Antibody variants against RsfS

The target is ribosomal silencing factor RsfS from Gammaproteobacteria: MKNSDLKLICLDTLDDMKAKDVLALDIRGVSGFADWFIIATASSSRNAKAVSNKIIEAVKSNQLHVIGVEGQEDSEWVLIDCGDVVVNVMQQDTREFYDLESLWGETTLISA

The starting Fv, with heavy (HC) and light (LC) chains each numbered sequentially: VH: QVQLQESGPGLVKPSQTLSLTCSFSGFSPSKGPIEDGWIRQPSGKGLEWLAYILAYFVFVYNPSLKSRLTISKDTSKNQVSLKITSVTAADTAVYFCARARKLRLEYWGQGTLVTVSS VL: DIQMTQSTSSLSASVGDRVTITCRASQRINNYLAWYQQKPGKAVKLLIYYASSLQSGVPSRFSGSGSGTDYTLTISSLQQEDFATYFCQQYRRFPVTFGQGTKLEIK

Predicted structure:
Amino acid sequence: MKNSDLKLICLDTLDDMKAKDVLALDIRGVSGFADWFIIATASSSRNAKAVSNKIIEAVKSNQLHVIGVEGQEDSEWVLIDCGDVVVNVMQQDTREFYDLESLWGETTLISA
Amino acid sequence: QVQLQESGPGLVKPSQTLSLTCSFSGFSPSKGPIEDGWIRQPSGKGLEWLAYILAYFVFVYNPSLKSRLTISKDTSKNQVSLKITSVTAADTAVYFCARARKLRLEYWGQGTLVTVSS
Amino acid sequence: DIQMTQSTSSLSASVGDRVTITCRASQRINNYLAWYQQKPGKAVKLLIYYASSLQSGVPSRFSGSGSGTDYTLTISSLQQEDFATYFCQQYRRFPVTFGQGTKLEIK
């Protein structure tokens, strides 16, 4: 399925770029905007920017669309909206601060 | 100069839906994901946070108002909206929109009074 | 939920005074605390964030301190324009919550 392909493209790219602590949250039943919310840790602003650029490139090279990108200039938290999949590339302290994975709590079917 | 302007109905009858809009202008492009929110203050009372919209579509609501709240954003108009369903007199307040940075409320509108009365 | 308590609802002071306003959290908030100034008919103004960091454009007579559950806002030499209501806010956990406010009045 296209959703499964998009999720795998993003996860494979994160792995290739050595992003850490990658978490994929299944938000299909909780959010109306996406199926998957992926969170990954980048080691620096430069790494976050590089990782996010690679995700954008990978999605586009597979003839899929990137709907939007926020936060690349600062690269403390870069959000890449790919439609059914949203990817969050965050520096460690920023990830701990926002704690996005707790927003959906126990109502989310979490898959790692 | 940055500006936030709330727009609301002034008076709403009980059981109806309260709709608010906040217009943003004068902001430089954001270095991080944009964070916008709504806060209210009943007359002579403290502040109550209602909702954030983080990074475009991460919606966070005050659980005390649960399913009554809907926050939304129109990026083409630089507007953020809030709806509160099934209003009662307890929803009478001054409503503020705000723009946050890492969840602290850096810029606030001047507020708009909404009265819920028969 | 984290409750924020400002035990003093009103304070009287004179221009030139040193004023301290306190705020207590019901649990540790790791310095994720902000202070705001509110005047009638005006936009609320952020003064201090992360317990002690001064917001850009805020006069240096304002300072913040504290840790854990106990935090303070200090105005080192009160000016005429500082008579207002002051709120603390925690942003460690959702829902973000505010203290009840401390109104600073002219003596």

Nothing here has been measured at the bench: the structures and all effects on binding are computed predictions.

Mutant 1. Q: HC E35 hydrogen-bonds to target Y98 and lies against it, while HC V60 touches target L103. How do the swaps E35K and V60A fare against the starting design, the first incumbent? A: The mutant scores far below it. No reliable bound arrangement emerges, so there are no new contacts to inspect. The charge reversal, the smaller hydrophobic side chain or their combination could be responsible.

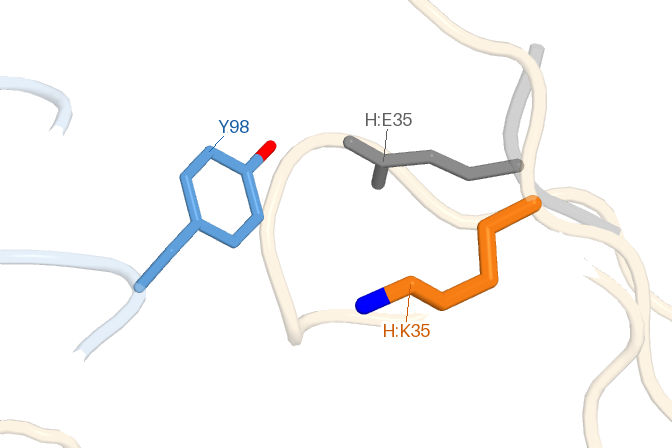
HC E35K beside target Y98, with the old side chain in gray, the new one in orange and the target in blue. Throughout, dashed lines are the polar contacts of just the one model drawn; the discussion ignores those that don't recur across predictions.

Mutant 2. Q: In CDR-H3, HC K102 forms a salt bridge with target E76 and touches target F97, while HC L103 rests on target F97 and Y98. What follows from K102E with L103D? A: The pair scores far below the incumbent, and the antibody cannot be placed with confidence. Acids are plausibly unwelcome beside a glutamate and against aromatic rings, though neither swap can be blamed individually.

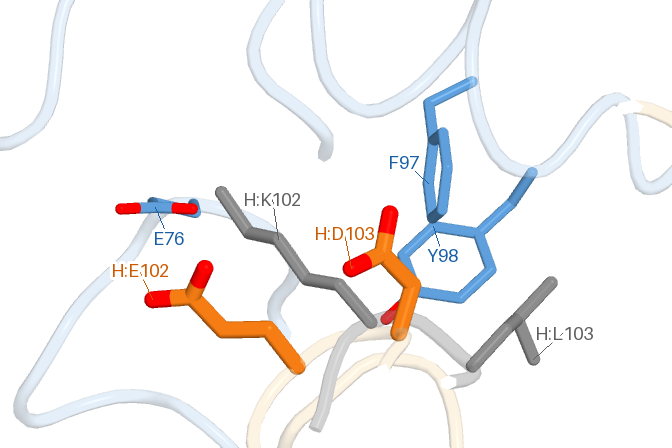
HC K102E and L103D, overlaid on the incumbent's pose, with target E76, F97 and Y98.

Mutant 3. Q: What happens when HC E35, the hydrogen-bond partner of target Y98, undergoes E35K alone? A: This mutant scores about level with the incumbent, which stays. The lysine touches target Y98 without the hydrogen bond. HC V58 gains contact with target W77, and HC K102 loses its salt bridge to target E76. Since E35K is tolerated, the drop in mutant 1 probably reflects HC V60A, alone or in combination.

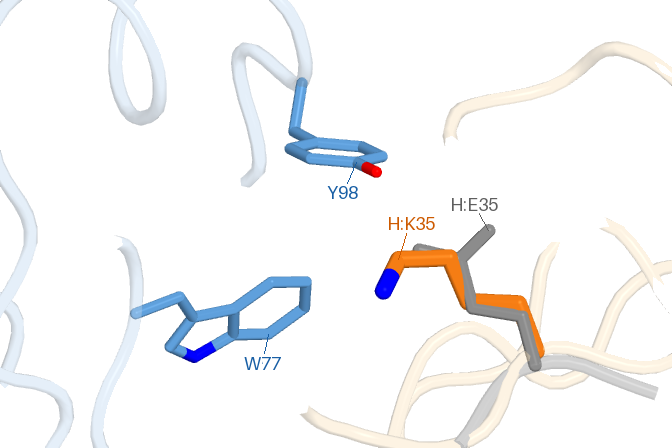
HC E35K with target W77 and Y98.

Mutant 4. Q: HC A55, in CDR-H2, sits against W77 on a target strand. How does A55Q compare? A: It scores above the incumbent and replaces it. Glutamine keeps the contact with target W77 and hydrogen-bonds to its backbone, something alanine's side chain cannot do and a likely source of the gain. The antibody also shifts: HC P33 leaves target E70 and reaches target E76 and Y98, while target E70 loses a hydrogen bond to the HC I34 backbone and meets HC Y56.

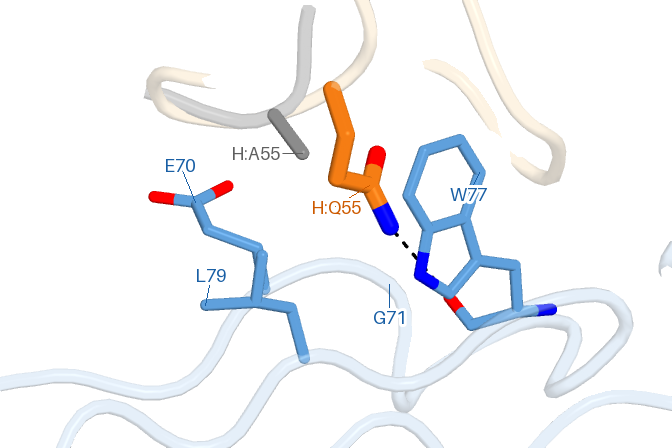
HC A55Q with target E70, G71, W77 and L79.

Mutant 5. Q: HC Q55 now touches target W77 and bonds to its backbone. What does Q55D do? A: The result scores below the incumbent, so glutamine stays. Aspartate still touches target W77, but the hydrogen bond is gone. It is probably too short and lacks glutamine's amide donor, and its charge may sit poorly near target E70.

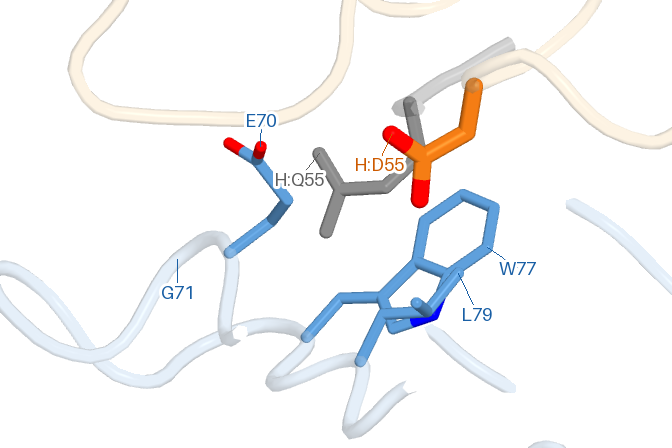
HC Q55D among target E70, G71, W77 and L79.

Mutant 6. Q: HC P33, in CDR-H1, contacts target E76, W77 and Y98, and HC F57, in CDR-H2, contacts target F33, L79, D81 and V86. Where do P33I and F57V leave the design? A: It scores far above the incumbent, and both swaps carry forward. HC I33 lies against target W77 and Y98, and HC V57 against target L79, D81 and V86. HC K31 gains a salt bridge to target E73, and HC V58 trades target W77 for target F33. Valine may fit the strand surface more easily and isoleucine may cover the aromatic rings better, but this mutant cannot divide the credit.

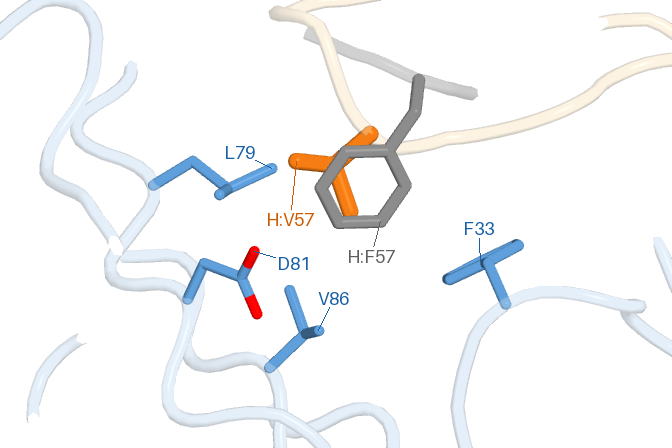
HC F57V with target F33, L79, D81 and V86.

Mutant 7. Q: LC Y32 leans on target F97 and LC F94 on target L103, both helical residues. What is the effect of Y32N with F94M? A: The mutant scores about the same as the incumbent and is not kept. LC N32 only grazes target F97, and LC M94 only brushes target Y98 and L103. Loosening these contacts costs little, suggesting that the two light-chain rings play a supporting role.

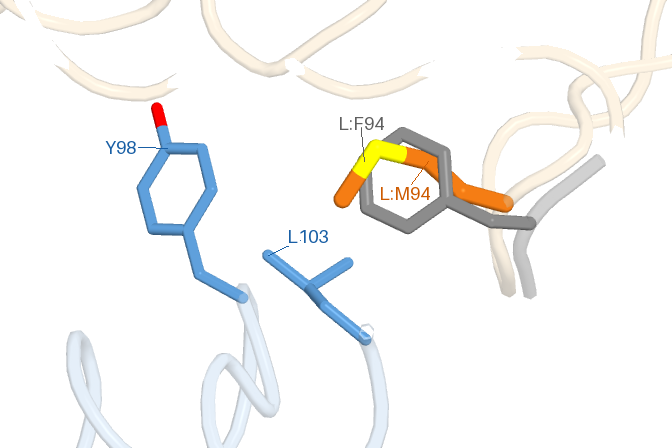
LC F94M near target Y98 and L103.

Mutant 8. Q: HC V57 nestles against target L79, D81 and V86. How does V57H fare? A: Histidine scores far below the incumbent's valine. It leaves those residues for target F33, and the antibody moves. Among the accompanying changes, HC Q55 loses target L79, HC F59 loses target G32, and HC V58 switches from target F33 to target W77. A larger, polar ring seems to fit this largely hydrophobic spot poorly, displacing the loop.

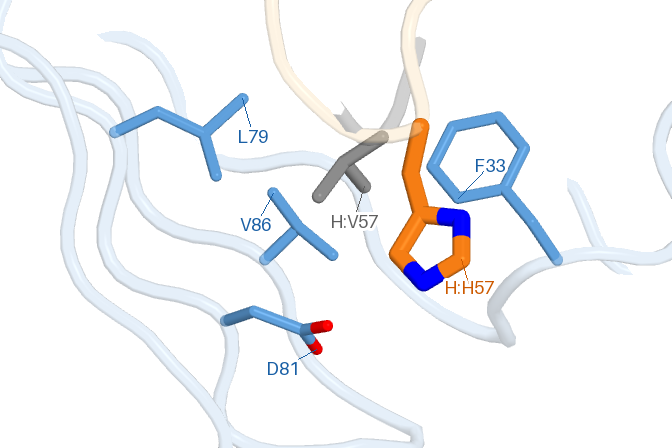
HC V57H with target F33, L79, D81 and V86.

Mutant 9. Q: HC K102 pairs with the charge of target E76 and runs alongside target F97 and Y98. What comes of K102W? A: Mutant and incumbent score about alike, and lysine stays. Tryptophan gives up the salt bridge and touches target T94, F97 and Y98. HC L54 also gains target Y98, and HC V58 gains target W77. Either the added packing compensates, or the salt bridge contributes little.

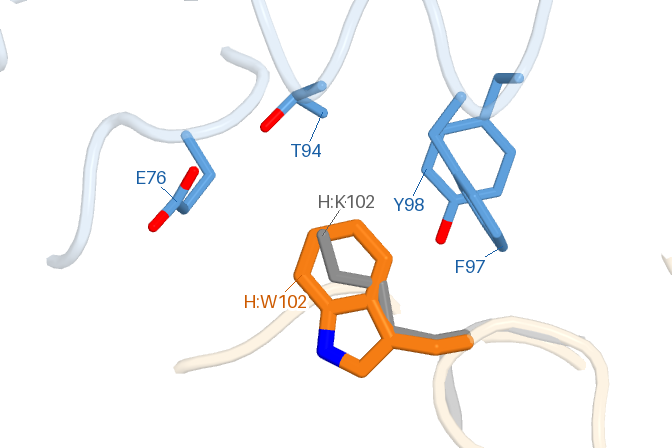
HC K102W with target E76, T94, F97 and Y98.

Mutant 10. Q: HC Y56, in CDR-H2, rests against target E70. How does Y56N compare? A: This swap scores above the incumbent and is carried forward. Asparagine keeps the contact and adds a hydrogen bond to target E70, while HC I33 reaches target E76. A compact amide donor is probably better placed to partner this carboxylate than the bulky tyrosine is.

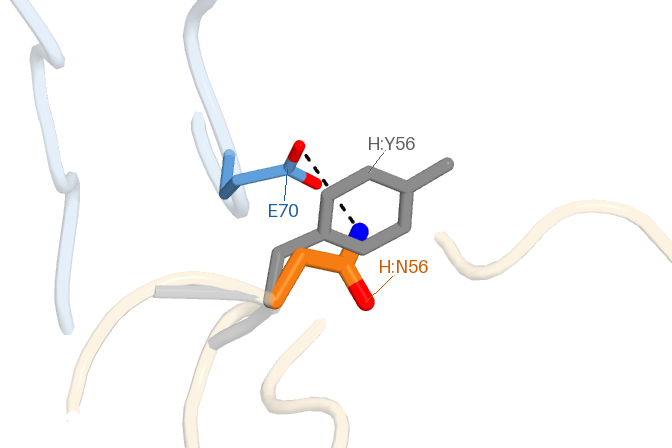
HC Y56N beside target E70.

Mutant 11. Q: HC Y61 only skims S31 in a target loop. What does Y61D do? A: It scores on a par with the incumbent, which remains. Aspartate makes no lasting target contact. HC V57 loses its hold on target F33 and HC F59 on target G32, while HC V58 gains target W77. The position appears peripheral enough to accept a very different side chain.

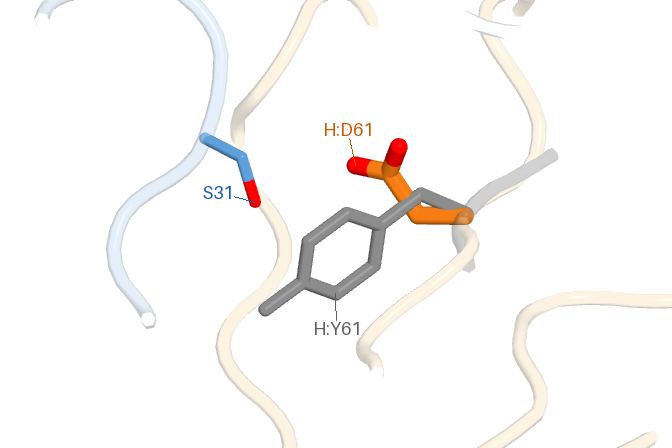
HC Y61D with target S31.

Mutant 12. Q: In the incumbent, HC V57 touches target F33, L79, D81 and V86. What happens with V57F? A: The mutant scores far below the incumbent. Phenylalanine keeps target L79 and D81 and reaches target E70, but loses target F33 and V86, and HC F59 parts from target G32. Together with the histidine result, this suggests that a ring is too bulky here, whatever its polarity. It also supports a contribution from F57V in mutant 6, while that of P33I remains unknown.

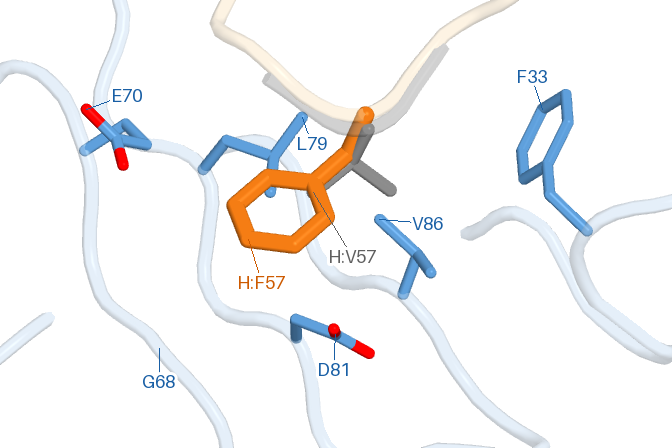
HC V57F with target F33, G68, E70, L79, D81 and V86.

Mutant 13. Q: HC V58 sits against target F33 and F37. Where does V58L land? A: It scores below the incumbent. Leucine keeps those partners and adds target W77 and L79, but HC V57 loses target D81 and V86, and HC F59 loses target G32. The longer side chain probably lifts its neighbors away, so that extra contact at one position comes at the loop's expense.

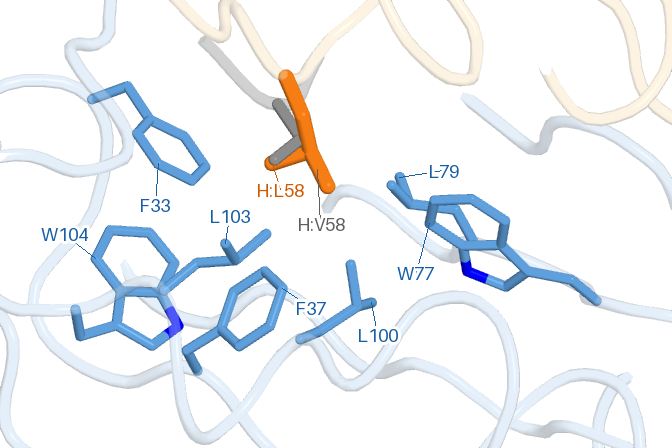
HC V58L with target F33, F37, W77, L79, L100, L103 and W104.

Mutant 14. Q: HC K102 and HC L103 both touch target F97 and Y98, and the lysine also bridges to target E76. How do K102G and L103I fare? A: Together they score about even with the incumbent and are not adopted. Glycine has no salt bridge and hardly meets the rings, while isoleucine stays against them. The bridge thus looks dispensable, and mutant 2 more likely suffers from added negative charge or the loss of a hydrophobic residue at HC 103.

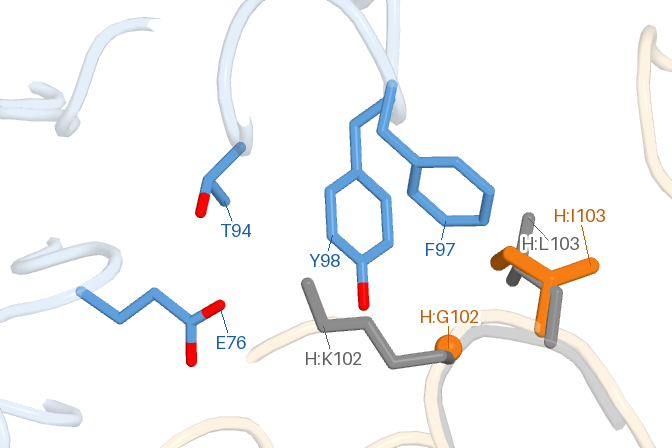
HC K102G and L103I with target E76, T94, F97 and Y98.

Mutant 15. Q: HC L54 lies against target W77 and Y98, and HC Y61 lightly brushes target S31. What follows from L54G with Y61H? A: This combination scores far below the incumbent, with no dependable placement on the target. Because HC 61 tolerates aspartate, L54G is the likelier cause: glycine removes a hydrophobic side chain and may loosen CDR-H2. Neither swap is tested alone, however.

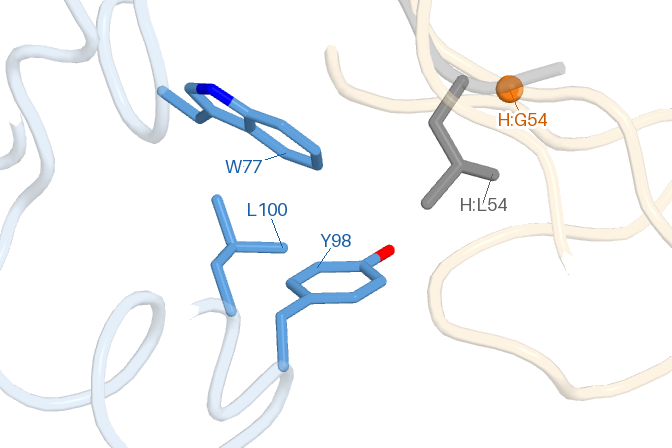
HC L54G with target W77, Y98 and L100.

Mutant 16. Q: HC V60 contacts target L103, and LC Y32 contacts target F97. What is the effect of HC V60L with LC Y32V? A: The mutant scores roughly level with the incumbent, which stays. HC L60 maintains contact with target L103, while LC V32 scarcely reaches target F97. HC 60 apparently has room for a larger aliphatic residue, and the ring at LC 32 again seems optional.

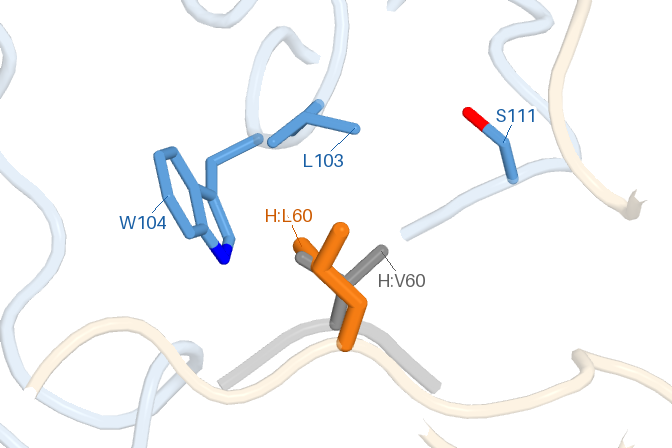
HC V60L with target L103, W104 and S111.

The best design overall is mutant 10, which carries HC P33I, A55Q, Y56N and F57V. It scores far above the start, and its interface is predicted with confidence.

Its sequence is: VH: QVQLQESGPGLVKPSQTLSLTCSFSGFSPSKGIIEDGWIRQPSGKGLEWLAYILQNVVFVYNPSLKSRLTISKDTSKNQVSLKITSVTAADTAVYFCARARKLRLEYWGQGTLVTVSS VL: DIQMTQSTSSLSASVGDRVTITCRASQRINNYLAWYQQKPGKAVKLLIYYASSLQSGVPSRFSGSGSGTDYTLTISSLQQEDFATYFCQQYRRFPVTFGQGTKLEIK

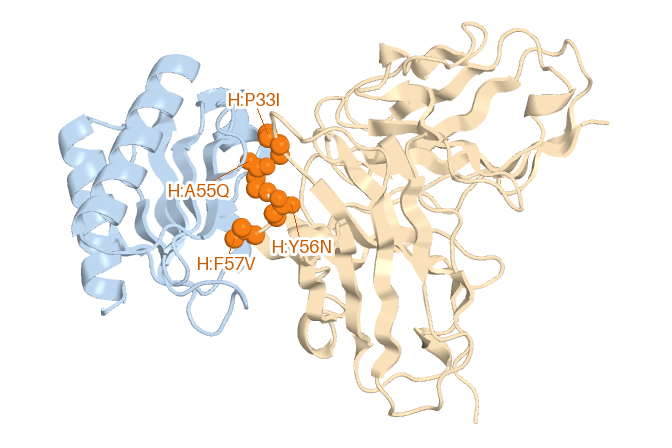
The whole final complex, with the target pale blue, the antibody pale orange and side chains that differ from the start as orange spheres.

The predictions favor a binder that fits CDR-H2 closely against the target's strands. At HC 55 they prefer glutamine, which can hydrogen-bond to the backbone of target W77, and at HC 56 asparagine, which bonds to target E70. Compact valines suit HC 57, over target L79 and V86, and HC 58, against target F33 and F37. Around this core, the favored design keeps aliphatic side chains at HC 33 and 54 against target W77 and Y98, at HC 103 against target F97 and Y98, and at HC 60 against target L103, although the evidence for these comes only from paired swaps.

Predicted binding suffers with a ring at HC 57, leucine at HC 58 or aspartate at HC 55. Paired swaps also caution against acids at HC 102 and 103 together, and against shrinking HC 54 or 60. There is more latitude at HC 35 and 61, at LC 32 and 94, and among uncharged replacements at HC 102, but none of the swaps tried there brings a predicted gain.